User: What chemical problem does this site pose for a binder?

Model: The target, a MIP18 family-like domain-containing protein from the TACK group, mixes oily and aromatic side chains with charged ones across helices and loops. A binder has to cover the oily parts while accommodating the charges. Every structure and outcome here is computed, and none is measured.

User: The starting point is a 68-residue minibinder.

Target: MASDEVILRVKSALKIVYDPEIPVNVVDLGLIRDMRLEDDSLIIRMVMTAPGCPYEGYIAEMVRDAARAAAPELKDVRVEMENFPPWTPYEMTEEGRREFRERAGYDIMDAFIQRWGSKENYYEMVKKYLGIE

Starting binder: QRLLSDEEFARLAEVNLERSEEYLRFYRGEDPAMAAAIRRIMRYFLDYFGKRSGDEELVRRLARKFLP

Each variant's swaps are made in the best binder so far, the reference. True or false: A to L at position 33, M to S at 34, I to L at 41 and R to E at 52 would outperform the starting reference.

Model: False, the variant is predicted to underperform badly, with no reliable pose. In the reference, binder A33, M34 and I41 cover target I16, M62, A69 and A70, while binder R52 pairs with target E21. Lost oily contact and acid facing acid are both plausible causes.

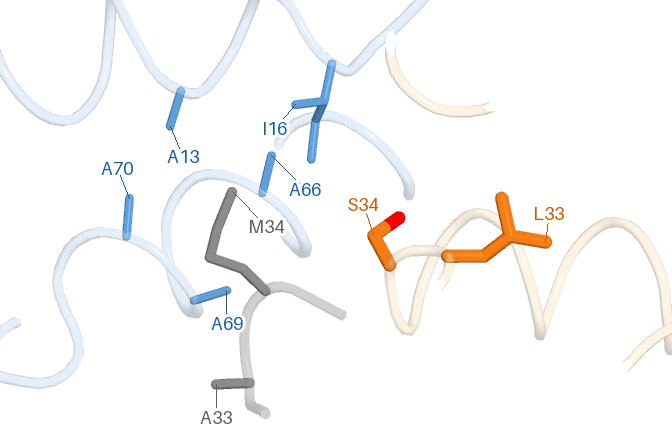
M to S at 34 and A to L at 33 near target I16, A69 and A70, overlaid on the earlier pose, with old side chains gray, new ones orange and target residues blue. Dashes in these pictures mark polar contacts in a single prediction; the text goes by what most predictions agree on, which may be fewer bonds.

User: Do M to L at position 34, F to D at 45 and D to A at 47 weaken or strengthen the grip?

Model: They weaken it greatly in the prediction, leaving no trustworthy placement. Binder F45 rests on target P20 in the reference, and D47 hydrogen-bonds to target Y58. An aspartate against proline may be costly, but no swap is isolated.

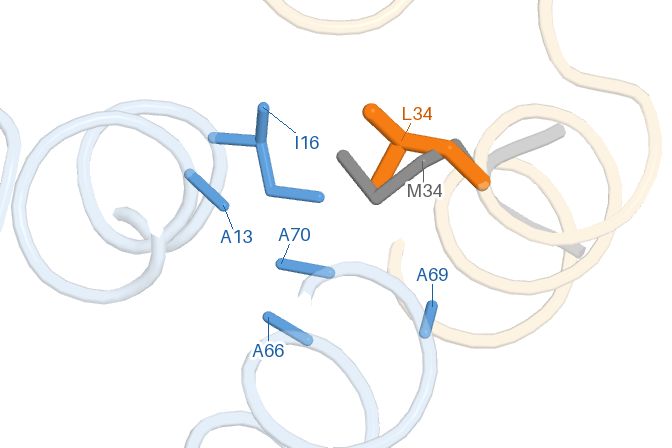
M to L at 34 near target I16, A69 and A70.

User: Would you keep or drop L to E at position 3, R to K at 19, Y to N at 44 and R to Q at 52?

Model: Drop them; predicted binding suffers severely and the pose is unresolved. The swaps remove a leucine from target I22 and I108, a ring from target Y58, E61 and M62, and the arginines engaging target Y18 and E21. The losses may add up.

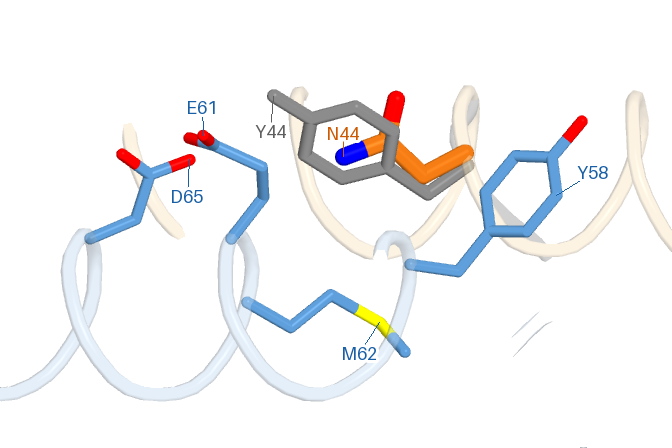
Y to N at 44 near target Y58, E61 and M62, overlaid on the earlier pose.

User: Are R to G at position 11, N to D at 16, R to K at 40 and K to S at 51 a gain or a loss?

Model: Seemingly a large loss, with no dependable modelled pose. The original residues contact the target's R103 backbone, Y18 and P23, D65, and Y55 and Y58, respectively. Glycine could also loosen the binder's first helix.

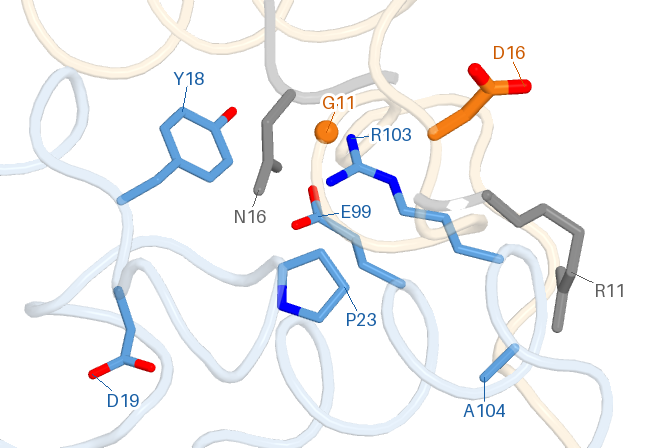
N to D at 16 and R to G at 11 near target Y18, P23 and R103, overlaid on the earlier pose.

User: Explain what R to L at position 2, L to F at 4 and Y to F at 48 do.

Model: They impair predicted binding. Binder F48 keeps the tyrosine's packing on target P20, E21, Y55 and Y58 but cannot hydrogen-bond to E21. Binder F4 touches more of the target, while R11 loses its bond to the target's R103 backbone. The lost bonds may matter, though the blame cannot be assigned.

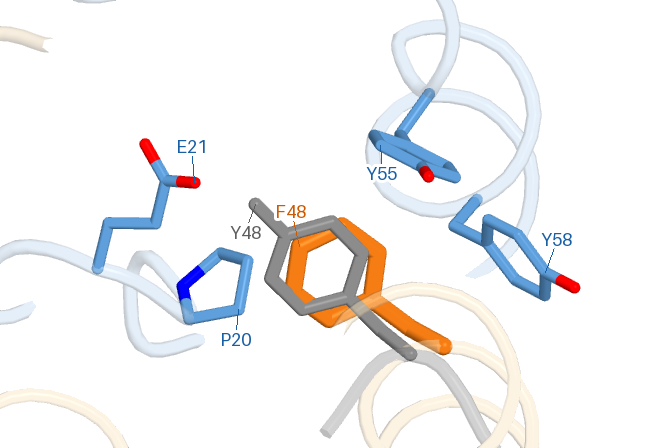
Y to F at 48 among target P20, E21, Y55 and Y58.

User: True or false: E to K at position 8, A to E at 33, A to M at 37 and F to Y at 45 would beat the reference.

Model: False, the variant is expected to fall far behind, and no convincing pose emerges. Binder A33 and A37 lie against target A69 and D65, where longer side chains might crowd the facing helices.

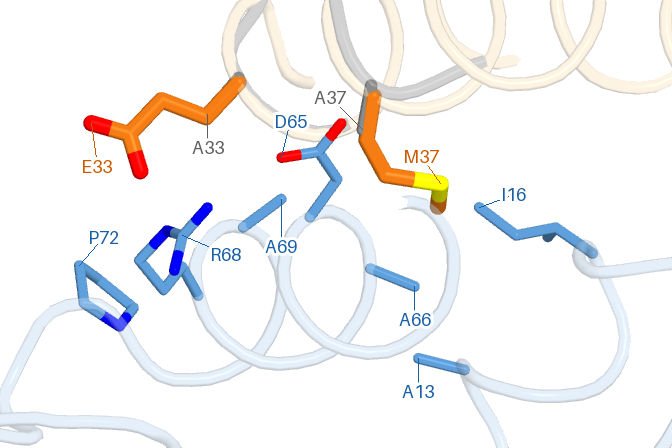
A to M at 37 and A to E at 33 near target D65 and A69, overlaid on the earlier pose.

User: Does V to W at position 15 weaken or strengthen the grip?

Model: It strengthens the predicted grip, and this variant becomes the reference. Valine reaches only target R103, whereas tryptophan spans Y18, P23 and R103. Its broad ring suits aromatic, proline and arginine surfaces, which apparently outweighs losing binder R11's hydrogen bond.

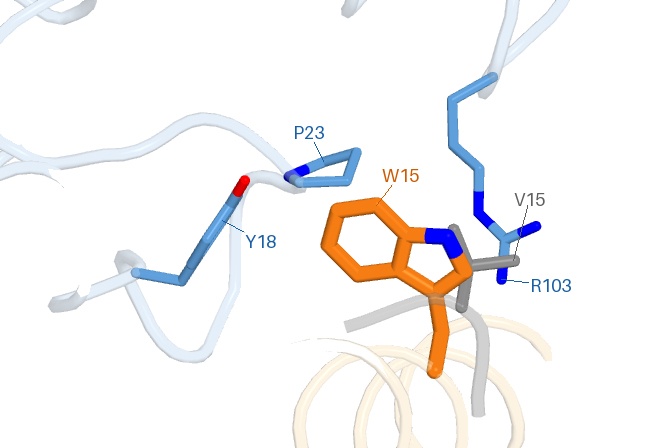
V to W at 15 beside target Y18, P23 and R103.

User: Would you keep or drop R to W at position 52?

Model: Drop it; computed binding suffers heavily. Tryptophan retains the arginine's contact with target Y55 but forfeits its salt bridge to target E21. The missing charge, the rigid bulk, or both could be responsible.

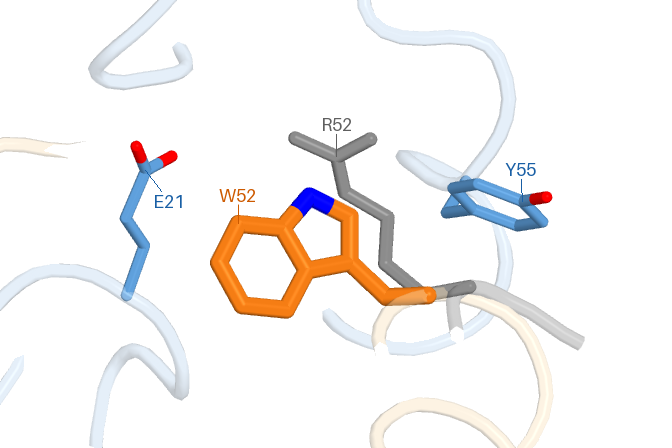
R to W at 52 beside target E21 and Y55.

User: Are F to Y at position 9, F to Q at 45 and D to A at 47 a gain or a loss?

Model: A predicted gain, and all three enter the reference. Binder Y9 only grazes target E21, Q45 contacts target M62 instead of P20, and A47 stays against target Y58 without the hydrogen bond. These contacts don't explain the improvement well. They do suggest that neither the ring at 45 nor that bond is essential.

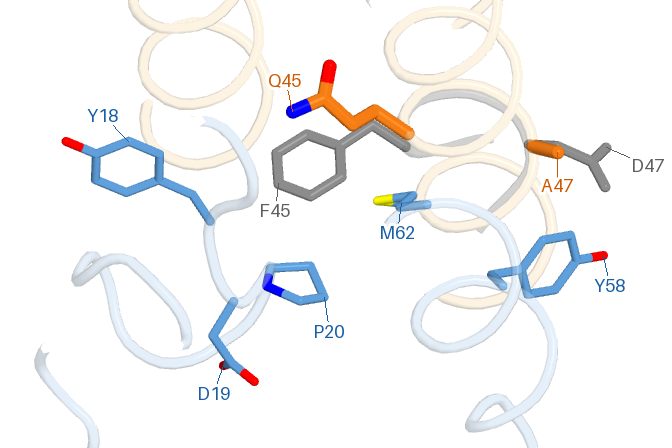
F to Q at 45 and D to A at 47 near target P20, Y58 and M62.

User: Explain what Q to H at position 1, L to Y at 12 and F to E at 49 do.

Model: They impair binding in the model. Binder H1 finds target M125, but Y12 keeps only target P23, losing E21, and E49 gives up the phenylalanine's contact with target P20. Binder R52's salt bridge also goes. Poorer coverage of this target loop is a likely cause.

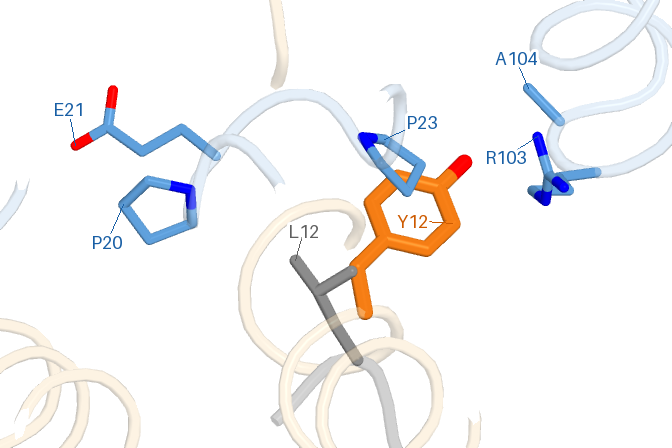
L to Y at 12 near target P20, E21 and P23.

User: True or false: L to E at position 12, R to H at 19 and Y to E at 48 would outperform the reference.

Model: False, the prediction is far worse and offers no credible pose. Binder L12 and Y48 both touch target E21 and a neighbouring proline, so the glutamates probably replace useful packing with repulsion. The swap at 19 also disturbs a contact with target Y18.

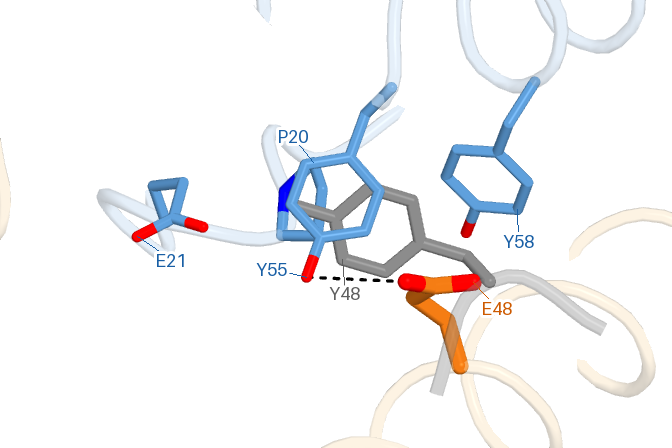
Y to E at 48 near target P20, E21, Y55 and Y58.

User: Do L to I at position 12, K to D at 51, R to V at 52 and L to A at 58 weaken or strengthen the grip?

Model: They strengthen it, by prediction, and all four are carried forward. Binder I12 adds target P20 to its contacts with E21 and P23, and D51 gains a hydrogen bond to target Y58. Binder position 58 has no lasting contact either way. Binder V52 gives up the salt bridge, while Y9 now hydrogen-bonds to target E21. No swap earns sole credit, but the bridge is dispensable here, so the earlier tryptophan may have suffered from its bulk or from leaving E21 without a replacement partner.

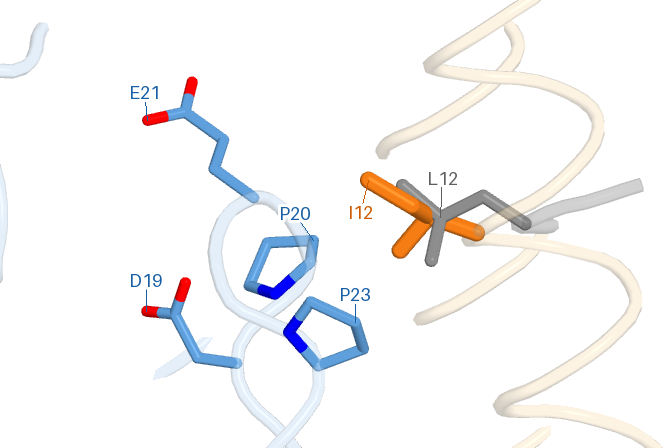
L to I at 12 against target P20, E21 and P23.

User: Would you keep or drop R to K at position 19 alone?

Model: Either way; predicted binding hardly shifts, so the reference retains arginine. Lysine also lies against target Y18, though its charge comes near target R103. Either long side chain seems able to supply the packing.

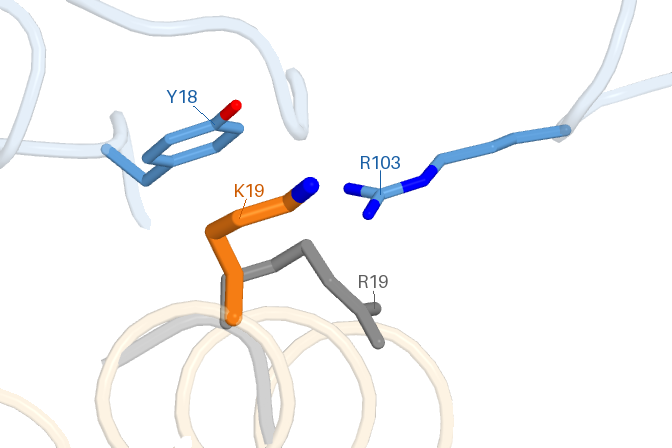
R to K at 19 near target Y18 and R103.

User: Are N to I at position 16, I to W at 41 and Y to T at 48 a gain or a loss?

Model: Seemingly a heavy loss, with no settled pose in the model. Isoleucine cannot make binder N16's hydrogen bond to the target's D19 backbone. Tryptophan may overfill the space by target I16 and M62, and threonine offers much less surface than tyrosine.

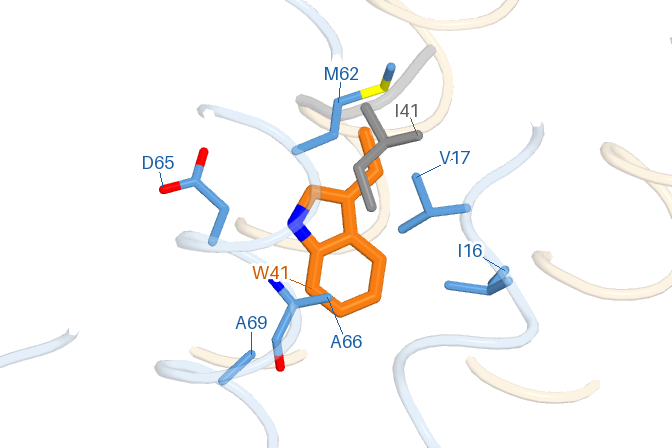
I to W at 41 near target I16 and M62.

User: Explain what R to L at position 2 does alone.

Model: It leaves predicted binding essentially unchanged, and the reference stands. Neither side chain holds a stable contact with the target, so this loop position probably contributes little.

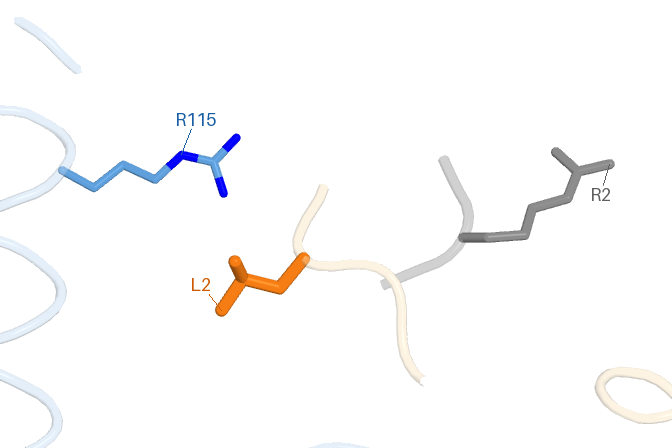
R to L at 2 with target R115, the old binder overlaid on the new pose.

User: True or false: A to E at position 37 would beat the reference.

Model: False, it is predicted to do far worse. Alanine sits against target D65. Glutamate reaches A66 and A69 as well, but puts a negative charge beside D65, and binder W15, A47 and D51 each lose a contact with a target tyrosine. Repulsion and crowding plausibly shift the whole binder.

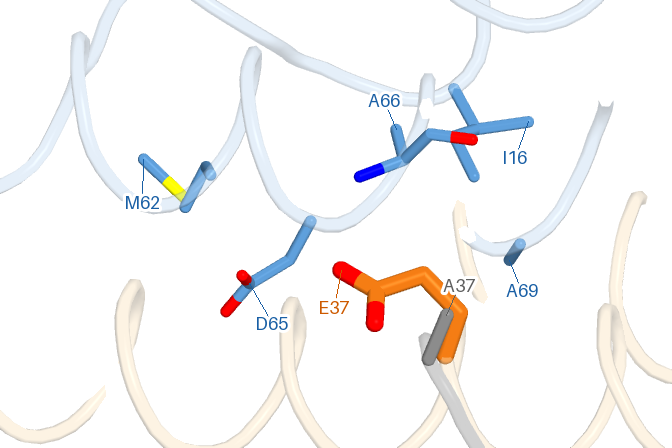
A to E at 37 beside target D65, A66 and A69.

User: Do I to H at position 12, N to D at 16, A to Q at 37 and I to F at 41 weaken or strengthen the grip?

Model: They weaken the modelled grip sharply, and the placement becomes uncertain. Histidine replaces an oily contact with target P20 and P23, while aspartate brings charge near target D19. The larger residues at 37 and 41 may push against target D65 and M62. Any of these could contribute.

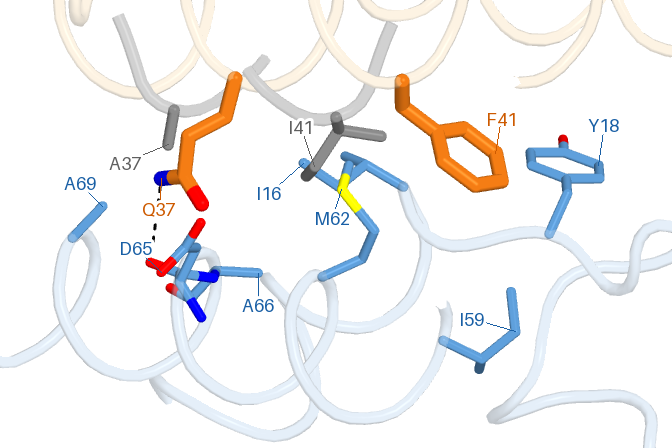
I to F at 41 and A to Q at 37 near target I16, M62 and D65.

User: Would you keep or drop L to A at position 4, Y to F at 9, A to M at 47 and Y to I at 48?

Model: Either way; expected binding is about level, so the reference stays. Binder A4 loses contact with target E21, and F9 and I48 cannot hydrogen-bond to it. Yet I48 still covers target P20, Y55 and Y58, and M47 rests on Y58. Oily coverage may matter more than those bonds, unless methionine is compensating.

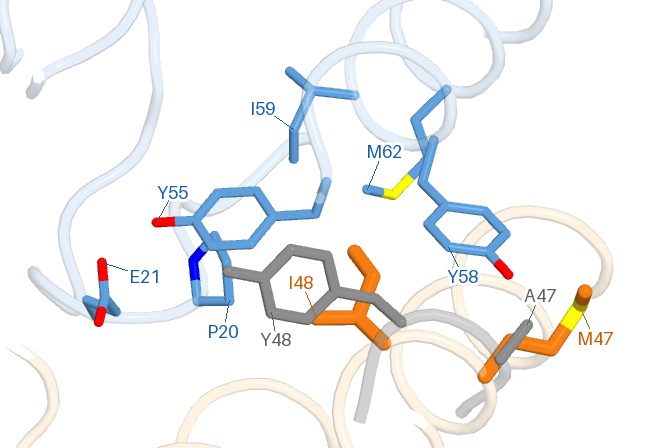
Y to I at 48 and A to M at 47 near target P20, Y55 and Y58.

User: Is Y to K at position 44 a gain or a loss?

Model: Seemingly neither; the prediction is a wash, and tyrosine stays. Lysine loses target Y58, keeps E61 and M62, and adds a salt bridge to D65. The new charge pair may offset the lost ring contact.

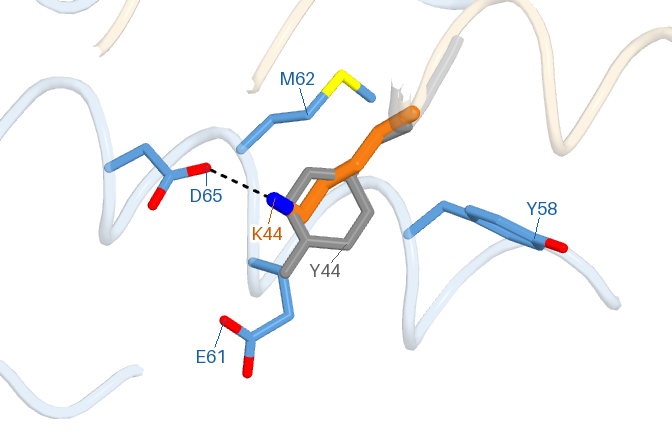
Y to K at 44 near target Y58, E61, M62 and D65.

User: Which design is best overall, and what does this target want?

Model: The best is the current reference, predicted to bind far better than the start, with a confidently modelled interface. It carries Y9, I12, W15, Q45, A47, D51, V52 and A58.

Final binder: QRLLSDEEYARIAEWNLERSEEYLRFYRGEDPAMAAAIRRIMRYQLAYFGDVSGDEEAVRRLARKFLP

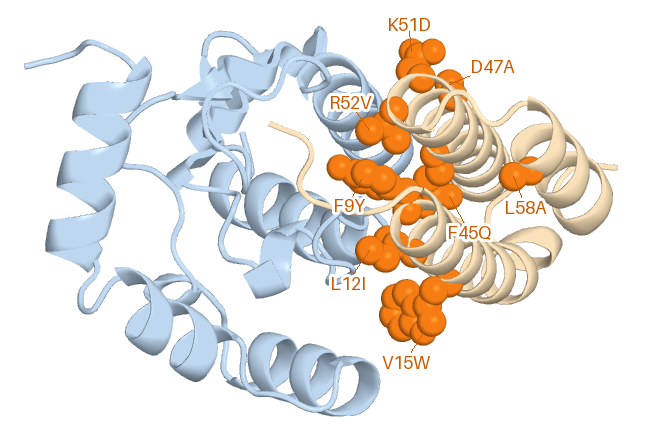
The final complex, with the target pale blue, the binder pale orange and side chains changed from the start as orange spheres.

The predictions favor broad nonpolar coverage of the target's Y18 to P23 loop. Tryptophan at binder position 15 is the one gain traced to a single swap, and isoleucine at 12 sits well alongside it. Position 19 takes arginine or lysine, while Y9 and N16 supply hydrogen bonds in the best design.

On the binder's second helix, they favor a sizeable hydrophobic residue at 48, over target P20, Y55 and Y58, with D51 bonding to Y58. Oily M34 and I41, small A37, and R40 paired with target D65 remain throughout, and position 44 accepts tyrosine or lysine.

They disfavor glutamate at 37 and tryptophan at 52. Less certainly, since these swaps come in groups, they argue against rings at 41 and acids at 12, 16 or 48, close to the target's own acidic residues.